# Fitting a minibinder to acylphosphatase

An arginine sits near the start of a helix in this Bacillota acylphosphatase, just past a short glycine-valine-glycine loop. Its positive charge marks the site approached here by a helical minibinder of 70 residues. The complexes were all predicted, and the effects on binding were computed from them, not measured.

Target sequence: MRKRILFYGRVQGVGFRYSSYTEANLIGLTGWVRNLSDGTVEMEVQGTKEKIQQLIENISSQRFISIEYKEEEQIEEIEEEGFEIR

Starting binder: SRRRRAVARQLRDLAREDDVDLAIDRAHVAIEEIERAAGGDPGEKAYLLRLLVRAFREVLRRARRRARRQ

This is the structural model for those sequences.
Amino acid sequence: MRKRILFYGRVQGVGFRYSSYTEANLIGLTGWVRNLSDGTVEMEVQGTKEKIQQLIENISSQRFISIEYKEEEQIEEIEEEGFEIR
Amino acid sequence: SRRRRAVARQLRDLAREDDVDLAIDRAHVAIEEIERAAGGDPGEKAYLLRLLVRAFREVLRRARRRARRQ
């Protein structure tokens, strides 16, 4: 499955993008993560539902990151390799 | 120790990061790794944090150099 997620809270400048990048590549998720100008983090992530949940739990466990709210949308899968920071 | 050496390598790699915004993200992750490597030893934590400060000063030095060339 593929999801587009917007993360709200203390999510920029606190390691979110880099933590996402390292964990997603480690566990085999594909997609990308970026900071938006409104202070949110946008992610598209593709893989199994269980691995996507694992990624979000890992990010949420980081000391400096505080996810206060997120918006999720399931979107169409695409063919791609790796997970990158945009 | 193995954890100390791994953190030191991570910090040397961080020093070479030319995207300052991303370097800030990497520094936050490094703080987590420093705390694990120090294992509650305040002297070890202080030592590794000094290495982080040195790495980030290099990030800023390289960034200032790039700005002057433009």

At the start, the binder met the target through its second helix. Binder Asp25 formed a salt bridge with that arginine, Arg17, and hydrogen-bonded to the target backbone at Gly15 and Arg17. Binder Leu22, Arg26 and Val29 gathered around target Tyr18, His28 lay against target Val14 and Phe64, and Glu32 and Glu35 reached target Arg63.

Each step made several replacements in the parent sequence, meaning the best binder so far.

## The glycine loop and the Phe64 patch

The predicted verdict on Asp25Glu + Arg26Gln + His28Glu + Glu32Asp was greatly reduced binding. No reliable placement of the binder emerged. Lengthening the acid at the target's loop and putting a charge against its nonpolar Val14 and Phe64 were both plausible causes.

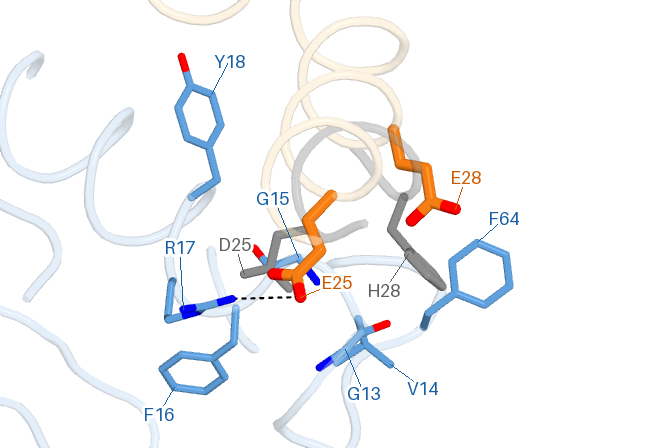
Asp25Glu and His28Glu near target Val14, Arg17 and Phe64, with old side chains gray, new ones orange and target residues blue. These views use one predicted model apiece and draw its polar contacts as dashes; the text follows the consensus of the predictions, so the two can differ.

The model suggested that Arg26Gln + His28Phe + Glu32Lys left affinity far lower than before. The docking was again uncertain. Binder Glu32 had hydrogen-bonded to the backbone of target Arg63, and a lysine there may have been repelled by the arginine.

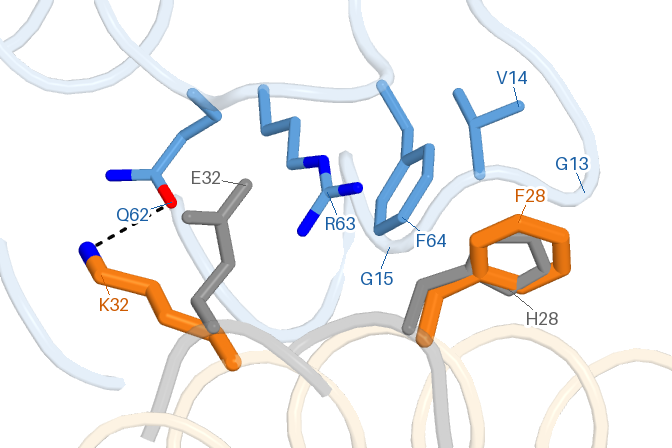
His28Phe and Glu32Lys beside target Val14, Arg63 and Phe64.

Next came His28Phe + Glu32Val, and predicted affinity improved. Binder Phe28 kept the histidine's contacts with target Val14 and Phe64 and added Gly13. Val32 gave up target Arg63 to rest against Phe64. Together they probably offered a better match to this nonpolar patch, and both entered the parent sequence.

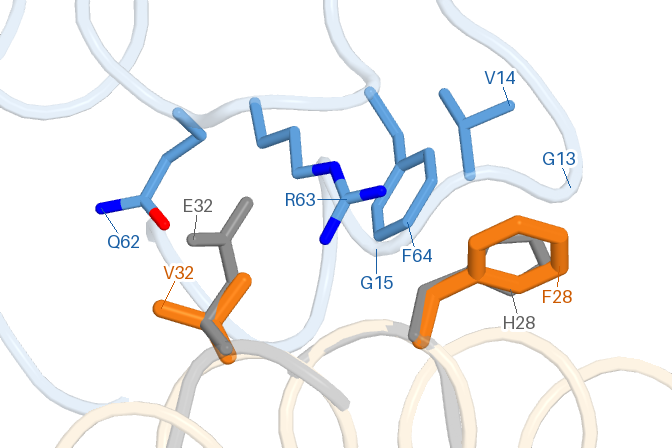
His28Phe and Glu32Val beside target Gly13, Val14, Arg63 and Phe64.

Leu22Gln + Phe28Leu left the modelled hold much looser than that of the new parent sequence. Binder Leu22 had touched target Ile85, while Phe28 had covered the loop and Phe64. A polar amide at one site and a smaller side chain at the other may have weakened both patches, but no dependable structure showed it.

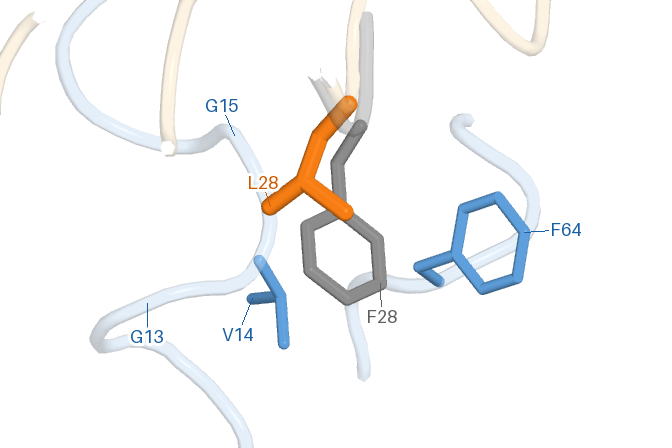
Phe28Leu, laid onto the earlier pose, near target Val14 and Phe64.

For Asp21His + Asp25Asn + Phe28Trp + Glu35Lys, the computed verdict was sharply reduced binding. The binder found no convincing position. Three of its acids had gone, including the salt-bridge partners of target Arg17 and Arg63, so any effect of the bulkier tryptophan was hidden.

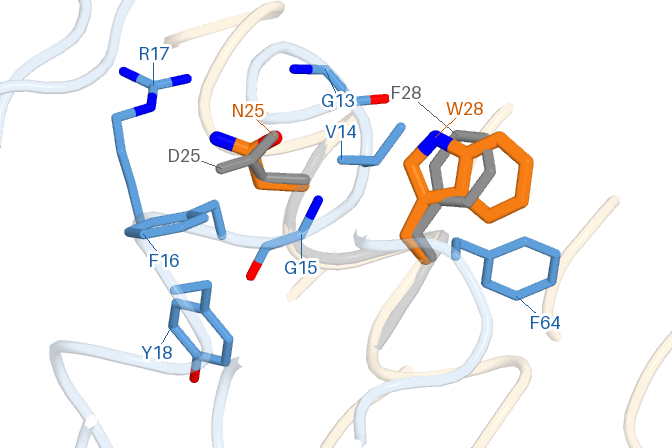
Asp25Asn and Phe28Trp, laid onto the earlier pose, near target Gly15, Arg17 and Phe64.

According to the model, Asp21Ser + Asp25Ile + Glu35Gln left affinity much lower. The same three charges were removed, and the complex was again poorly defined. In the parent sequence, Asp25 hydrogen-bonded to the target backbone at Gly13, Val14, Gly15 and Arg17, which an isoleucine side chain cannot do.

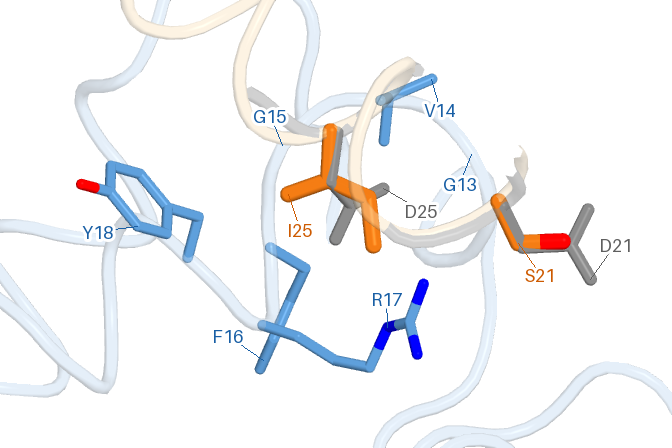
Asp25Ile and Asp21Ser, laid onto the earlier pose, near target Gly13 through Tyr18.

With Ile24Ala + Asp25Glu + Arg26Glu + Phe28Leu, predicted affinity worsened greatly. The binder sat differently: Glu25 still bonded to the loop, and both new glutamates paired with target Arg17. However, Ala24 lost touch with target Gly13, and Leu28 left the target's Phe64 patch for Tyr18. The extra salt bridge apparently did not compensate for the rearrangement.

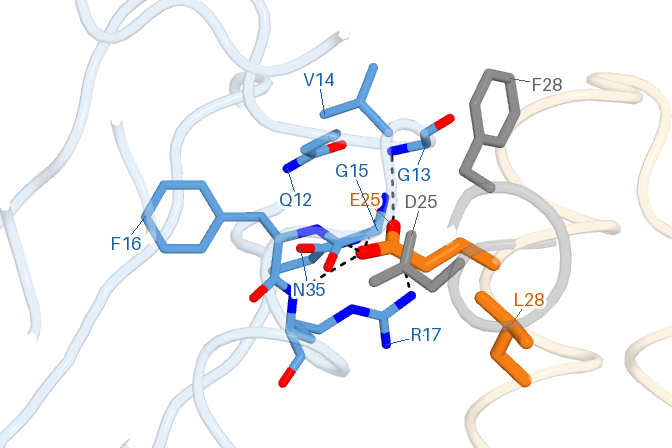
Asp25Glu and Phe28Leu with target Gln12 through Arg17.

Asp25Trp + Val29Asn made the predicted grip far looser. No trustworthy arrangement was found. A large ring had displaced the compact acid, and a polar amide had replaced the valine lying against target Gly15 and Tyr18. Either could have spoiled the fit.

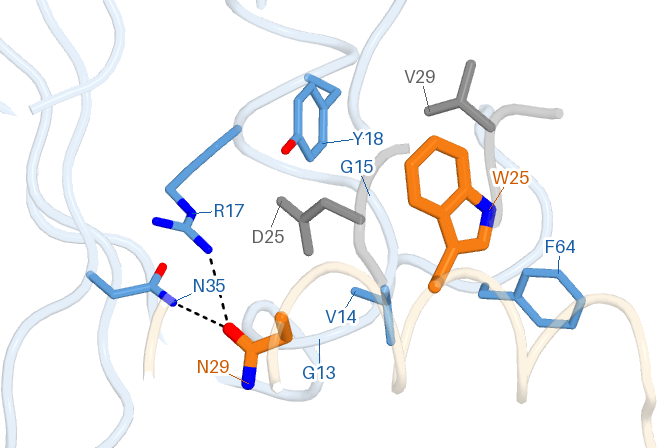
Asp25Trp and Val29Asn near target Gly15, Arg17 and Tyr18.

The model's verdict on Asp25Glu + Ala30Phe + Val32Lys was much weaker binding. The new contacts could not be read with confidence. Binder Ala30 had made no lasting contact, so suspicion fell more on the lengthened acid and on the lysine introduced where valine had met target Phe64.

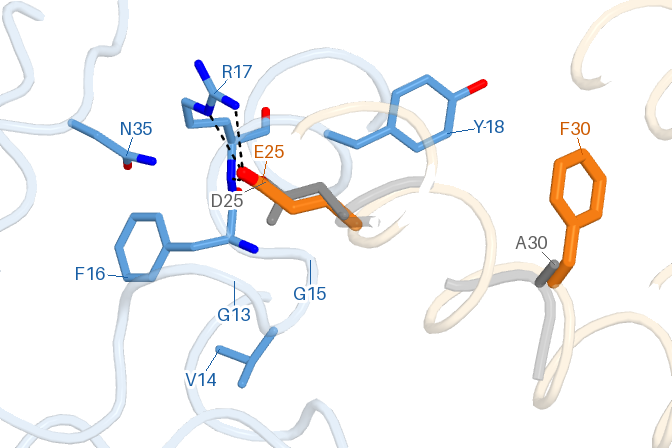
Asp25Glu and Ala30Phe with target Gly15, Arg17 and Tyr18.

## Target Tyr18 and the binder's flanks

The model suggested that Gln10His + Asp18Pro + Arg26Ile + Arg57Gly left affinity higher than before. Binder Ile26 kept the arginine's contact with target Tyr18, and the first helix joined in: His10 and the unchanged Asp13 each leaned on that tyrosine and hydrogen-bonded to it. Binder Val29 gained target Ser19, Ile24 lost target Gly13, and Pro18 and Gly57 stayed outside the interface. Enclosing the tyrosine more fully may explain the gain, and all four replacements were carried forward.

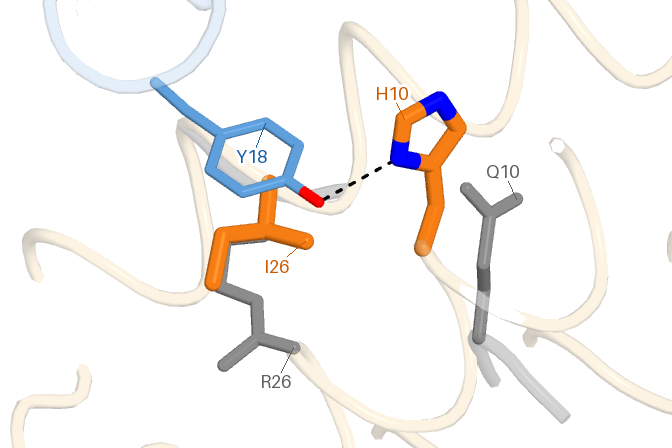
Arg26Ile and Gln10His around target Tyr18.

Then came Leu22Glu + Asp25Glu + Val32Lys + Glu33Phe, and computed affinity fell steeply. The binder had no clear position. Besides altering Asp25, this step put charges where nonpolar side chains had touched target Ile85 and Phe64, probably a poor exchange.

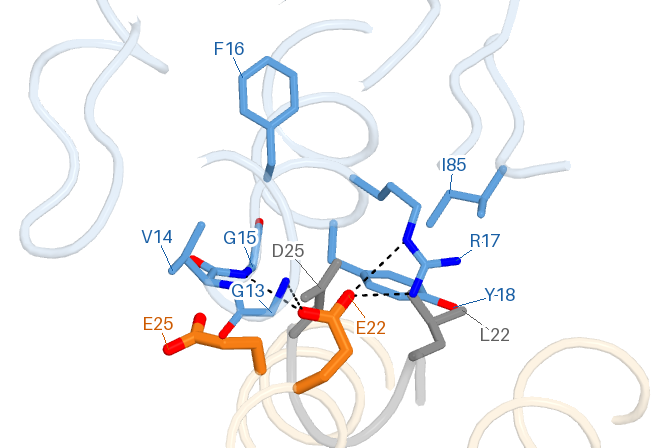
Asp25Glu and Leu22Glu near target Gly15, Arg17 and Ile85.

Ala30Leu + Arg36Glu + Glu58Arg left the predicted hold tighter, and all three joined the parent sequence. None of these positions consistently touched the target before or after, and binder Val29 lost its contact with target Ser19. The contacts did not explain this gain.

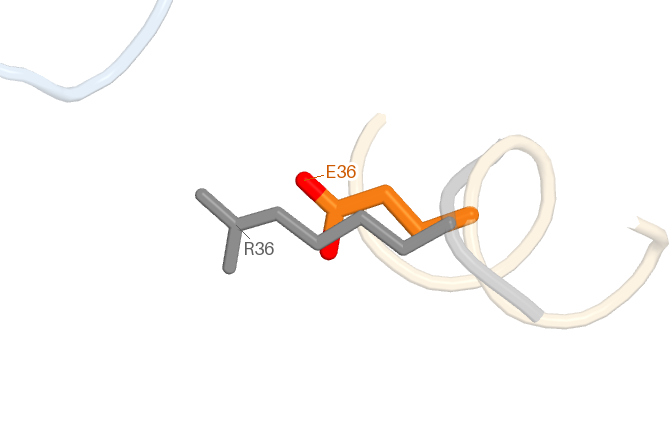
Arg36Glu, with no target residue close enough to be drawn.

## Along the groove of contacts from Ile85 to Arg63

The predicted verdict on Leu22Met + Phe28Ile + Glu35Gln was reduced binding. Binder Met22 added target Tyr18, and Ile28 traded target Gly13 for Gly15. Gln35 offered target Arg63 a hydrogen bond in place of a salt bridge. That lost charge pairing may have mattered, as may the loss of Asp25's bond to target Gly13 and Ile31's contact with target Phe64.

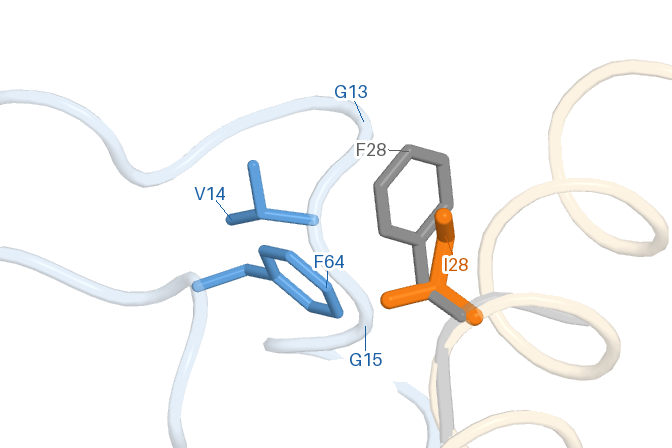
Phe28Ile beside target Gly13, Val14, Gly15 and Phe64.

In the model, Asp13Asn + Ile26Leu + Val29Ile left affinity far lower. Binder Leu26 and Ile29 kept their predecessors' partners, but Asn13 let go of target Tyr18, His10 stopped resting on it, and Leu22 slipped off target Arg17. These conservative replacements seemed to loosen the first helix in particular.

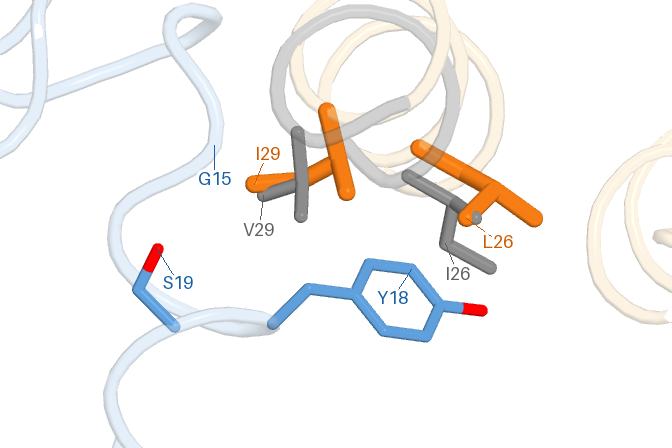
Val29Ile and Ile26Leu near target Gly15, Tyr18 and Ser19.

After Asp13Ile + Leu22Tyr, expected affinity was much worse. Binder Ile13 only grazed target Tyr18 and lacked the aspartate's hydrogen bond. Tyr22 added that tyrosine to its contacts with target Arg17 and Ile85, so broader contact was evidently not enough.

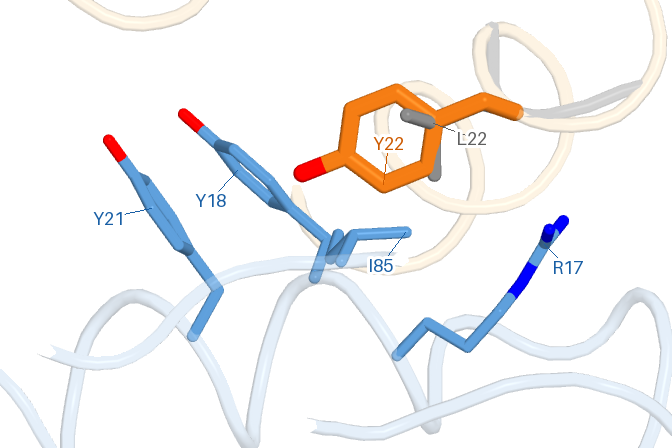
Leu22Tyr among target Arg17, Tyr18, Tyr21 and Ile85.

His10Thr + Phe28Val tightened the modelled hold, and both entered the parent sequence. Binder Thr10 still touched target Tyr18 but lost the hydrogen bond. Val28 kept target Val14 and Phe64 while dropping Gly13, and binder Ile31 left Phe64. These losses did not account for the improvement, but position 28 evidently did not require an aromatic ring.

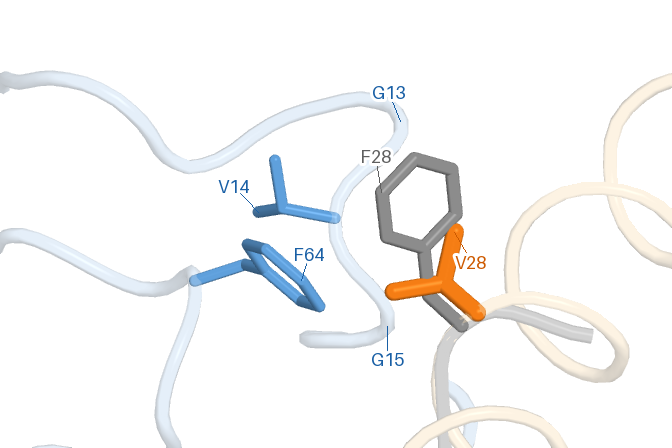
Phe28Val beside target Gly13, Val14, Gly15 and Phe64.

## Around target Arg17

The computed verdict on Asp25Gln + Ile26Arg was greatly reduced binding. No credible complex emerged. Neutralizing the partner of target Arg17 while restoring a positive charge next door probably made this stretch of the binder less suited to the arginine.

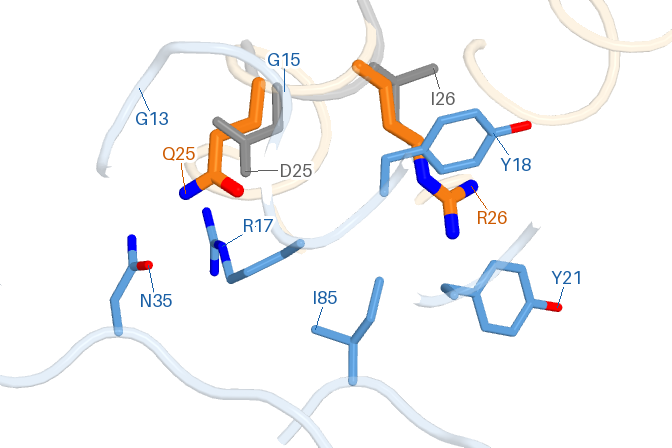
Asp25Gln and Ile26Arg near target Gly15, Arg17 and Tyr18.

The model put affinity after Leu22Trp + Glu35Lys far below that of the parent sequence. Binder Trp22 spread onto target Tyr18 and Tyr21, while Asp25 lost its bonds to the target backbone at Gly13 and Val14. Lys35 turned the salt bridge with target Arg63 into a meeting of like charges. Crowding and repulsion may both have contributed.

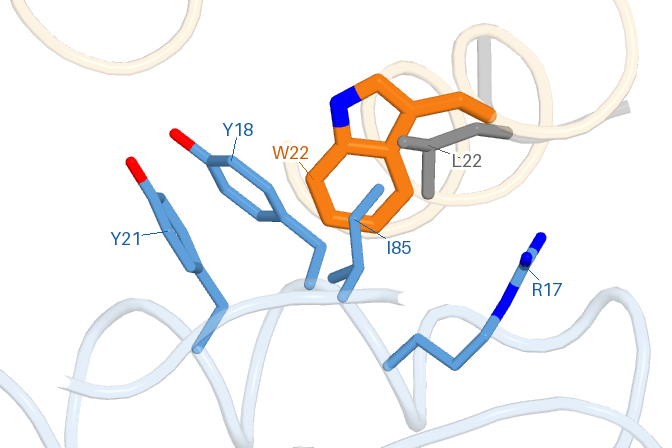
Leu22Trp among target Arg17, Tyr18, Tyr21 and Ile85.

With Asp13Glu + Asp25Glu + Ile26Met, predicted affinity worsened sharply. Binder Met26 still touched target Tyr18, while Glu13 kept only its hydrogen bond to it. Glu25 retained the salt bridge, but its backbone partners shifted from target Gly13, Val14 and Gly15 to Phe16, Arg17 and Tyr18. Binder Asp21 and Leu22 both lost target Arg17. No charge had changed, which suggested that side-chain length and shape mattered too.

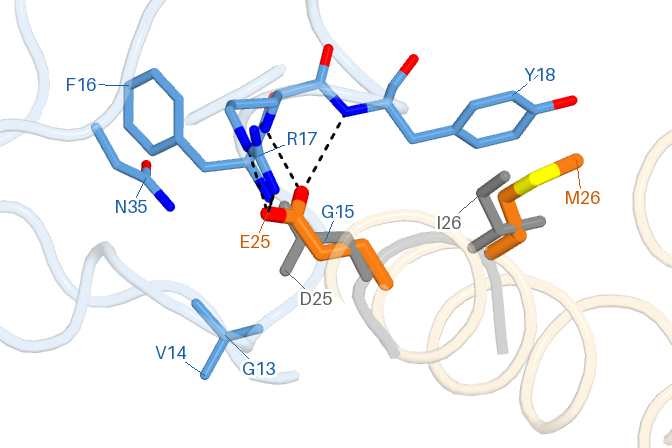
Asp25Glu and Ile26Met with target Gly13 through Tyr18.

## The whole interface

The best design was the parent sequence established by His10Thr + Phe28Val, and it was predicted to bind far better than the start. It carried Gln10Thr + Asp18Pro + Arg26Ile + His28Val + Ala30Leu + Glu32Val + Arg36Glu + Arg57Gly + Glu58Arg.

Final binder: SRRRRAVARTLRDLAREPDVDLAIDIAVVLIVEIEEAAGGDPGEKAYLLRLLVRAFGRVLRRARRRARRQ

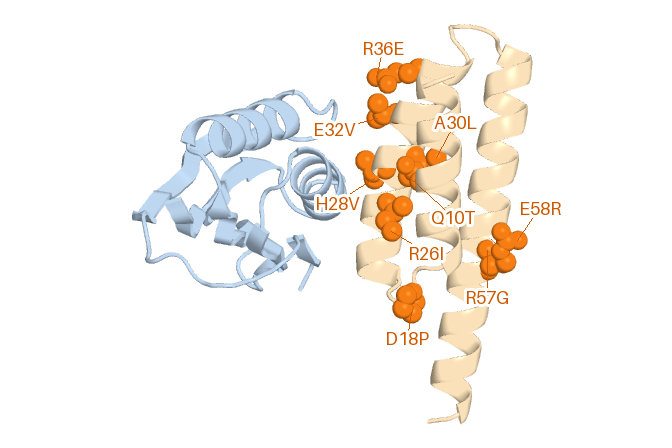
The final complex, with the target pale blue, the binder pale orange and side chains that differ from the start as orange spheres.

Because replacements always came in groups, the preferences of single positions remained inferences. Most consistently, the predictions favored a short acid at binder position 25, bonded to the target's glycine loop and paired with Arg17. Every variant that changed it fared far worse, even with glutamate. They also favored keeping binder Asp21 by target Arg17, Glu35 by target Arg63, and Asp13 hydrogen-bonded to target Tyr18.

Around those acids, the predictions favored modest, mostly nonpolar binder side chains: Leu22 against target Arg17 and Ile85; Thr10, Ile26 and Val29 around target Tyr18; and Val28 and Val32 on target Phe64. They argued against lysine at binder positions 32 and 35, polar or bulky aromatic residues at 22, and lengthening or neutralizing the aspartates at 13 and 25.